Swapping residues in a nanobody against a Caulobacteraceae ribbon-helix-helix protein

The starting design is a nanobody (VHH) of 120 residues, modelled against the helices and loops of a ribbon-helix-helix domain-containing protein from Caulobacteraceae.

Target: MPGLKKRSLLLGGHATSVALEPEFWAVLEDMSAKRKTSLAKLIAAIDGERGDHLLASSCRLTALAYSLSVPERARGRSPKEQPPSKPDVAQT

Starting design: DVQLVESGGGLVQAGGSLGLSCAASGTISSGDRVGWYRQAPGKQREMVATSWFKSITNYADSAKGRFTISRDNAKNTVYLQMNSLKPEDTAVYYCNYERYRFGSRATNYWGQGTQVTVSS

Co-folded model of the target and the binder:
């Protein structure tokens, strides 16, 4: 399949095949690496929250939101990469 | 900007329970990591619990078996249920919301904190 890369993953004790374009795999791999977890664990977490959506669709939407900061909320704002962080000081 | 407001802190006797809440001004998605941190007087801030997707949680050793992080995406709210509280749990508890972007560094948001005091 030229456009899709198939991977077999063990999800909840069951072998499951997921086919995504390589660009989505790269994003999901980055996402799992930054959280120091496995790709399979990430895909299993997506699977557990997908409801009636197809797993591949939920994976693509997850990758899209992570890449473009596409908000799940009604209003989008451009994210700042390095906002100020002062968690132990009251702001005036 | 995402603003975070903690509530539910207070004074509780050792062995008791307390539930903390953190309300966010924006949508919390399963793909964003949320967490609770605490800082006791004279100590460094330490992680207590984190949640990335509902099923991926991580706890400090001092919290395992006693504390439970949860999230309600419909209410944009994160919770920390604390059971079997000990005087050593006395601290200011902070809510944290962490977002990564592909190809970018993490963005962290913090609340102002809520005091938890556990008396013997």

Numbering runs sequentially along each chain, not by an antibody scheme. All structures and outcomes here are computed predictions about the interface, not measurements.

The binder's CDR2 lays Trp52, Phe53 and Ile56 over a largely nonpolar target patch around Met31, Leu42, Ala45 and Ile46. Binder Ser30 and the Lys54 backbone hydrogen-bond to target Glu49. From CDR3, Glu98 forms a salt bridge with target Arg35, Tyr100 leans on target Lys34 and Arg35, and Phe102 reaches target Tyr66.

Each mutant is built on the incumbent, the best design so far, and compared with it. Swaps carry forward only when their mutant takes over.

1. Q: What is the predicted consequence of threonine 27 to asparagine and phenylalanine 102 to leucine for target engagement? A: Probably stronger engagement, so this mutant becomes the incumbent. Position 27 in CDR1 has no lasting contact either way. In CDR3, Leu102 keeps phenylalanine's packing against target Asp30, Tyr66 and Ser67, and its backbone hydrogen bond to Tyr66. The binder settles differently, but these unchanged contacts do not explain the gain.

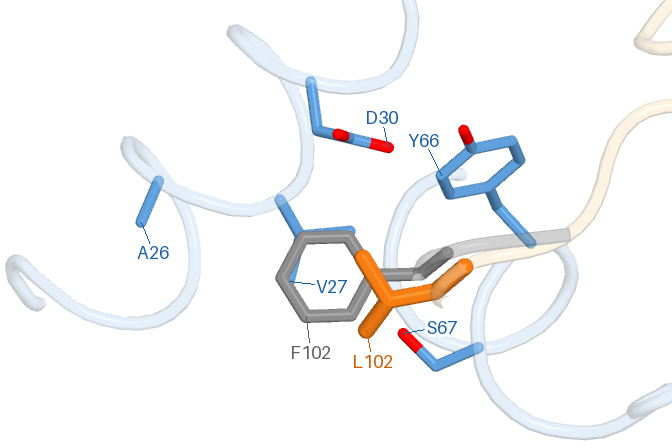
Phenylalanine 102 to leucine beside target Asp30, Tyr66 and Ser67, with the old side chain gray, the new one orange and target residues blue. In every panel, a dashed line is a polar contact in that particular model; the description keeps to bonds found in a majority of the models.

2. Q: Could you tell me how binding shifts, if at all, with glutamate 98 to tryptophan and tyrosine 109 to arginine? A: It is predicted to shift sharply downward, with no reliable placement on the target. Of these CDR3 residues, only Glu98 has a steady contact. Tryptophan cannot replace its salt bridge to target Arg35, which is the likelier cause.

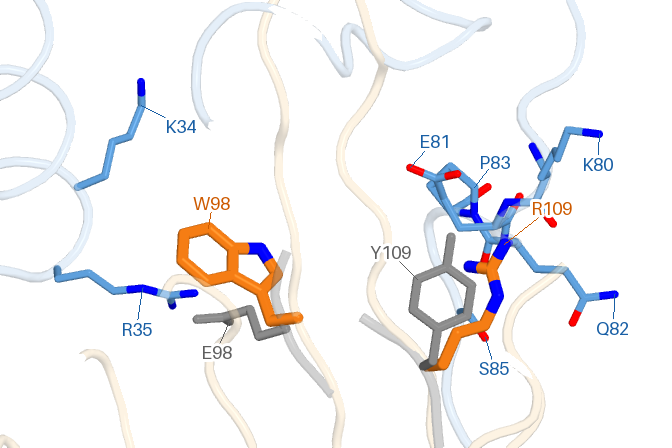
Glutamate 98 to tryptophan and tyrosine 109 to arginine, overlaid on the incumbent's pose near target Arg35 and Pro83.

3. Q: How would binding shift if the binder took on aspartate 32 to asparagine and serine 55 to threonine? A: It would likely weaken greatly, and the docking becomes uncertain. Asp32 in CDR1 only grazes target Arg35, and Ser55 in CDR2 brushes target Ala45 and Glu49. Losing a negative charge near Arg35 may matter, but such light contacts explain little.

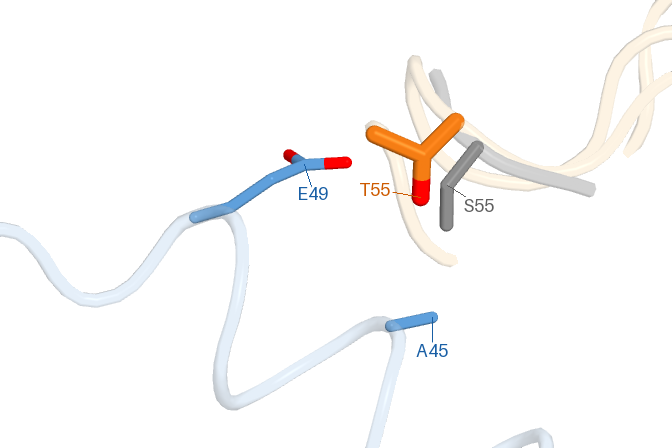
Serine 55 to threonine, overlaid on the incumbent's pose beside target Ala45 and Glu49.

4. Q: If we make aspartate 32 to glycine and arginine 101 to histidine, do we lose affinity? A: Yes, predicted affinity falls steeply, and no dependable complex emerges. Glycine again removes the acid near target Arg35 and may loosen CDR1. Histidine shortens a CDR3 side chain that rests on target Tyr66. Either could be responsible.

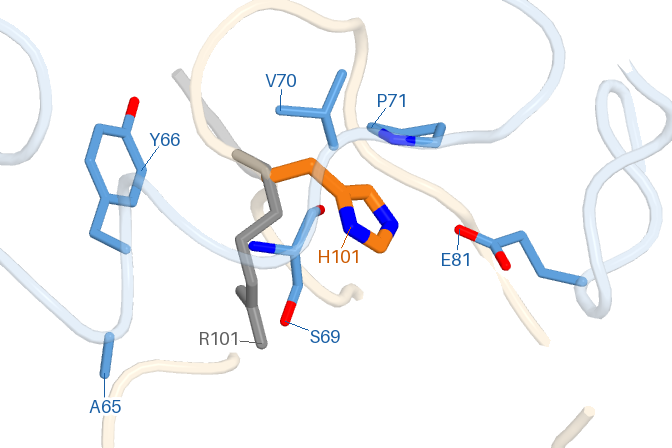
Arginine 101 to histidine, overlaid on the incumbent's pose near target Tyr66 and Val70.

5. Q: Can glutamate 98 to serine and asparagine 108 to arginine be regarded as beneficial for engagement? A: No, they are predicted to be highly detrimental, leaving the binder's position unresolved. Asn108 in CDR3 has no regular partner, whereas Glu98 pairs with target Arg35. With a small replacement faring like a bulky one, lost charge looks more important than size.

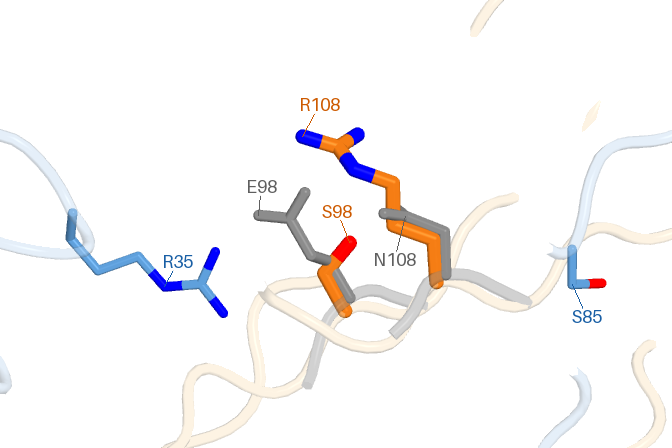
Glutamate 98 to serine and asparagine 108 to arginine, overlaid on the incumbent's pose near target Arg35 and Ser85.

6. Q: What do you predict for engagement with tyrosine 100 to tryptophan and arginine 101 to lysine? A: Probably much weaker engagement, without a trustworthy binding arrangement. Tryptophan may be too bulky where Tyr100 meets target Lys34 and Arg35. Lysine keeps the charge at 101 but lacks arginine's flat end, which may help it lie against target Tyr66.

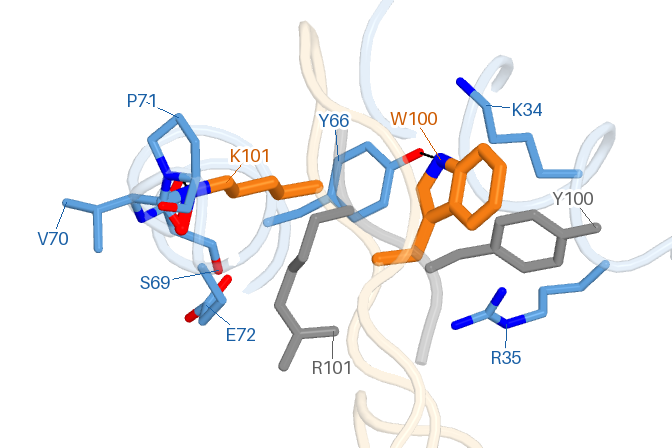
Tyrosine 100 to tryptophan and arginine 101 to lysine near target Lys34, Arg35 and Tyr66.

7. Q: Can you tell me whether binding shifts with arginine 99 to lysine and threonine 107 to serine? A: It shifts far downward in the prediction, and the binder finds no convincing seat. Both CDR3 swaps are conservative, and neither original residue touches the target consistently, so the contacts offer no explanation.

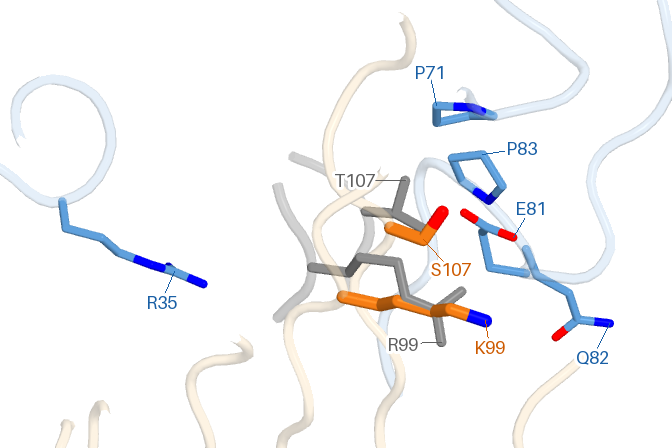
Arginine 99 to lysine and threonine 107 to serine, overlaid on the incumbent's pose near target Arg35 and Pro71.

8. Q: How would binding respond to glycine 31 to phenylalanine and asparagine 108 to leucine? A: It would likely weaken severely, with the docking left in doubt. Gly31 in CDR1 skims target Met31 and Arg35, while Asn108 holds no steady contact. A ring in place of glycine could crowd that helix or distort the loop.

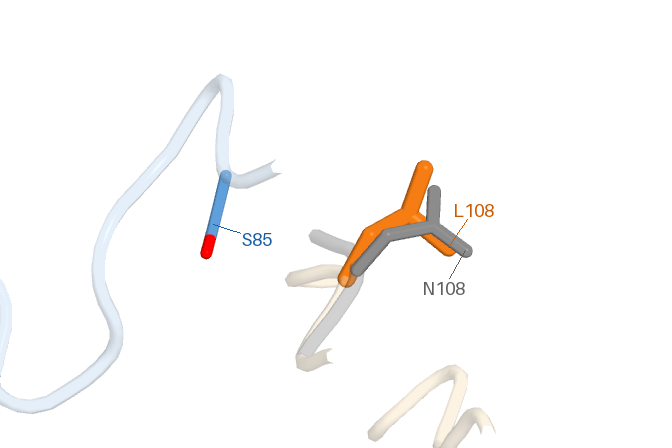
Asparagine 108 to leucine, overlaid on the incumbent's pose near target Ser85.

9. Q: If we make arginine 33 to glutamate and tyrosine 100 to leucine, do we lose affinity? A: No, we are predicted to gain it, and this mutant becomes the incumbent. Arg33 in CDR1 sits against the like-charged target Arg35, whereas Glu33 forms salt bridges with both Arg35 and target Lys86. Leu100 preserves the packing on target Lys34 and Arg35. The binder also repositions, rearranging its framework contacts with the target's tail. Turning repulsion into attraction plausibly helps, though neither swap is tested alone.

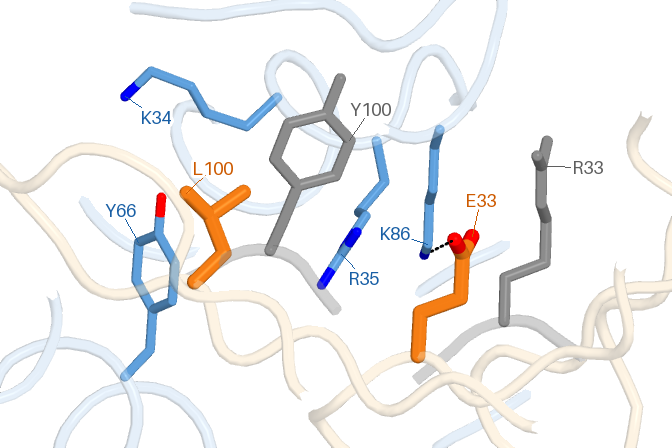
Arginine 33 to glutamate and tyrosine 100 to leucine with target Lys34, Arg35 and Lys86.

10. Q: Can leucine 100 to asparagine and threonine 107 to proline be considered beneficial? A: No, they are predicted to be detrimental. Polar Asn100 leaves the hydrocarbon stems of target Lys34 and Arg35, which suit leucine, for target Tyr66. Position 107 exchanges packing on target Arg75 for a glancing touch on Val70. Binder Glu98 loses its backbone hydrogen bond to Arg35, suggesting a wider disturbance of CDR3.

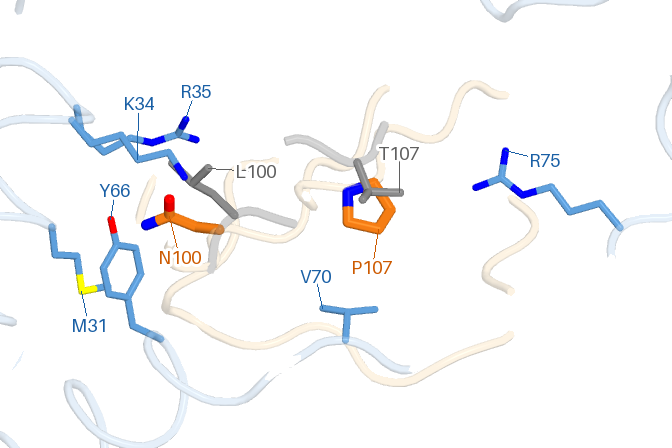
Leucine 100 to asparagine and threonine 107 to proline near target Lys34, Arg35, Tyr66 and Arg75.

11. Q: What is the likely consequence of arginine 101 to glycine and arginine 105 to asparagine? A: Probably little change in engagement, so the incumbent stays. Gly101 gives up arginine's packing on target Tyr66 and hydrogen bond to the target Ala65 backbone, but bonds through its own backbone to target Lys34. Asn105, also in CDR3, just reaches target Pro71. Binder Leu102 loses its backbone bond to Tyr66 while Leu100 gains one to target Ser69, so the changes may cancel.

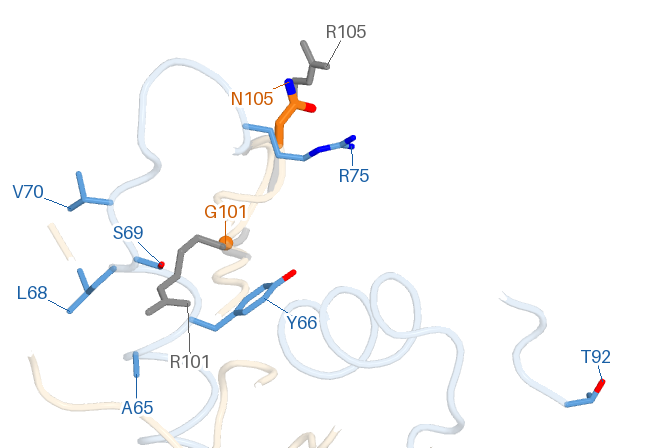
Arginine 101 to glycine and arginine 105 to asparagine near target Ala65, Tyr66 and Ser69.

12. Q: Could you tell me how binding shifts with leucine 100 to phenylalanine and arginine 101 to histidine? A: It is predicted to shift downward. Phe100 still lies against target Lys34 and Arg35, while His101 trades target Ala65 and Tyr66 for Lys34, Ser69, Val70 and Pro71. The binder moves, breaking the backbone hydrogen bonds from its Glu98 to Arg35 and its Leu102 to Tyr66. The new contacts apparently do not compensate.

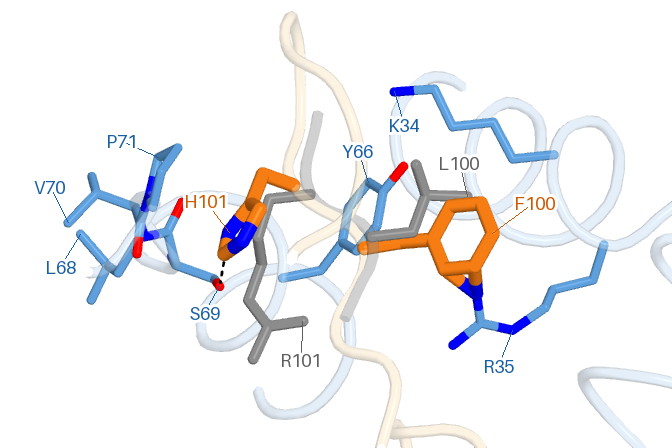
Leucine 100 to phenylalanine and arginine 101 to histidine near target Lys34, Arg35, Ser69 and Val70.

13. Q: How would binding shift if the binder took on tryptophan 52 to phenylalanine and serine 104 to arginine? A: It would probably strengthen, making this mutant the incumbent. Phe52 in CDR2 keeps target Met31, Arg35 and Leu42 but lets go of Thr37. Position 104 in CDR3 has no steady contact before or after. Binder Glu33 loses its salt bridge to Arg35, and binder Phe53 its contact with Met31. The smaller ring may fit better, but the contacts do not account for the gain.

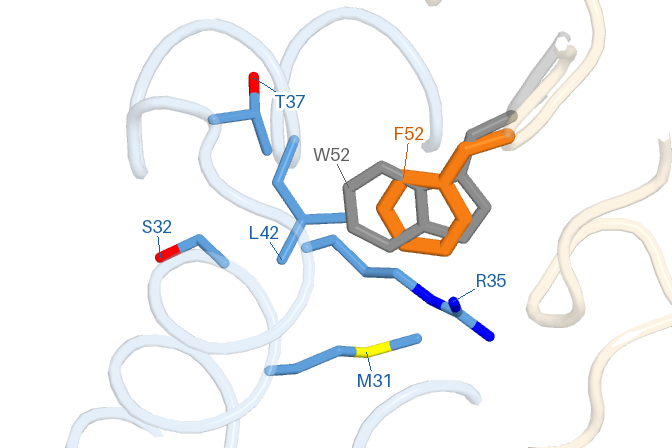
Tryptophan 52 to phenylalanine among target Met31, Arg35, Thr37 and Leu42.

14. Q: If we make glutamate 98 to lysine and arginine 101 to tryptophan, do we lose affinity? A: Yes, predicted affinity falls a long way. Lys98 hardly meets target Arg35, losing both the salt bridge and the backbone hydrogen bond, as might be expected of like charges. The binder reorients, with Trp101 off target Ala65 and Tyr66 and lying along Ser69, Val70 and Pro71.

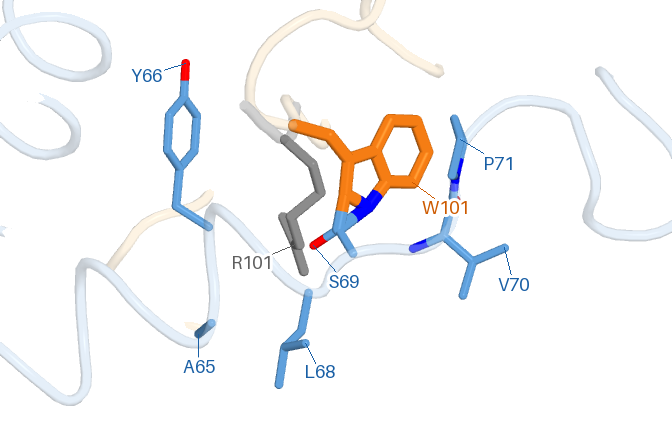
Arginine 101 to tryptophan near target Tyr66, Ser69, Val70 and Pro71.

15. Q: Can phenylalanine 53 to valine and arginine 101 to tryptophan be regarded as beneficial? A: No, they are predicted to be very detrimental, and no credible pose results. Phe53 in CDR2 spans target Leu42, Ala45, Ile46 and Glu49, a surface valine is probably too short to cover. Trp101 may share the blame, since it cannot readily copy arginine's bond to target Ala65.

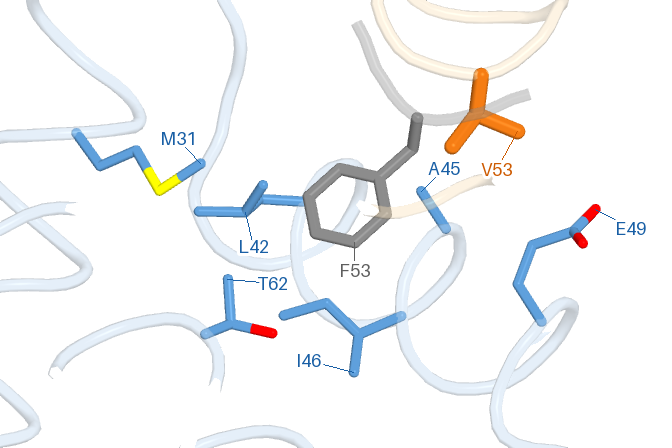
Phenylalanine 53 to valine facing target Leu42, Ala45, Ile46 and Glu49.

16. Q: What do you predict for leucine 102 to asparagine and arginine 105 to glutamine? A: Probably about the same engagement, and the incumbent remains. Asn102 drops target Asp30 and Ser67 but retains the packing and backbone hydrogen bond with target Tyr66. Position 105 stays without a stable partner. The side chain at 102 therefore seems adaptable.

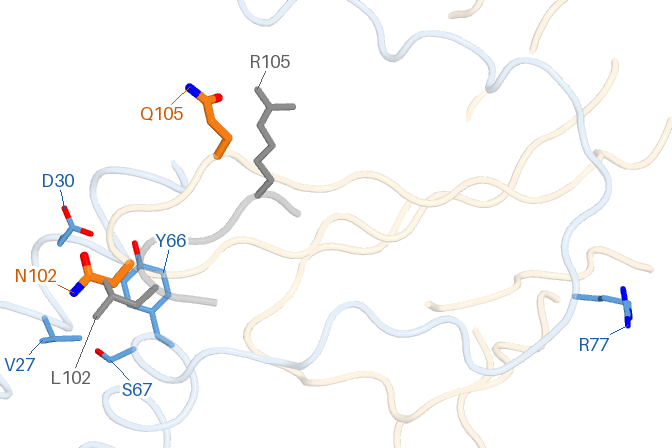
Leucine 102 to asparagine and arginine 105 to glutamine near target Asp30, Tyr66 and Arg77.

17. Q: Can you tell me how binding shifts with phenylalanine 52 to glutamate and alanine 106 to aspartate? A: It is predicted to drop sharply, and the binder cannot be placed with confidence. Ala106 in CDR3 has no lasting contact. Although target Arg35 is nearby, Glu52 would put a charge against nonpolar target Met31 and Leu42, probably a poor exchange for a ring.

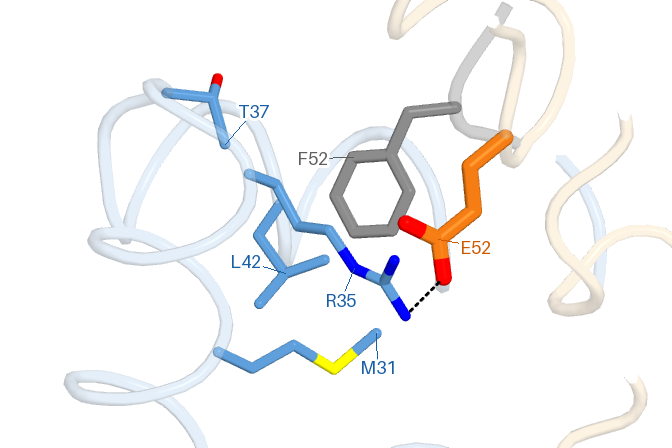
Phenylalanine 52 to glutamate among target Met31, Arg35 and Leu42.

18. Q: How would binding shift with glutamate 33 to tryptophan and arginine 105 to tryptophan? A: It would likely weaken greatly, with no well-defined docking. In the incumbent, Glu33 only brushes target Arg35, and Arg105 has no steady contact. Added bulk or lost negative charge near Arg35 could be responsible, but the contacts leave this open.

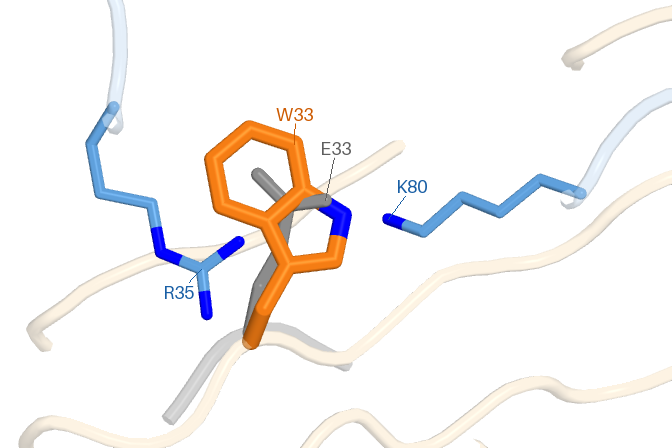
Glutamate 33 to tryptophan, overlaid on the incumbent's pose near target Arg35 and Lys80.

The best design overall is mutant 13, which has a confidently modelled interface and is predicted to bind far better than the start. It carries the binder changes Asn27, Glu33, Phe52, Leu100, Leu102 and Arg104.

Final design: DVQLVESGGGLVQAGGSLGLSCAASGNISSGDEVGWYRQAPGKQREMVATSFFKSITNYADSAKGRFTISRDNAKNTVYLQMNSLKPEDTAVYYCNYERLRLGRRATNYWGQGTQVTVSS

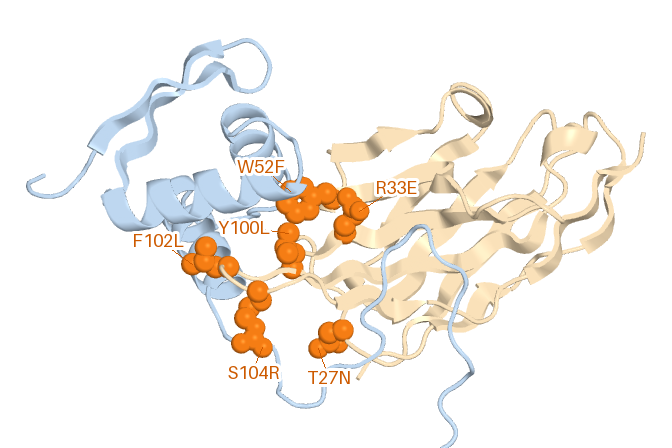
The whole final complex, with the target pale blue, the binder pale orange and side chains that differ from the start as orange spheres.

What does this target want from a binder? The predictions favor hydrophobic CDR2 side chains, Phe52, Phe53 and Ile56, over target Met31, Leu42, Ala45 and Ile46, with binder Ser30 and the Lys54 backbone bonding to target Glu49. Around target Arg35 they favor acids, above all binder Glu98, with Asp32 and Glu33 nearby, and a medium-sized nonpolar Leu100 along target Lys34 and Arg35. At target Tyr66 they favor binder Arg101 and Leu102, although mutants with glycine at 101 or asparagine at 102 hold roughly level.

The predictions argue against positive charge facing target Arg35, a charge at binder position 52, a small side chain at 53, tryptophan at 100 or 101, and bulk at 31 or 33. Because every swap comes with a partner, these preferences remain inferences about single positions.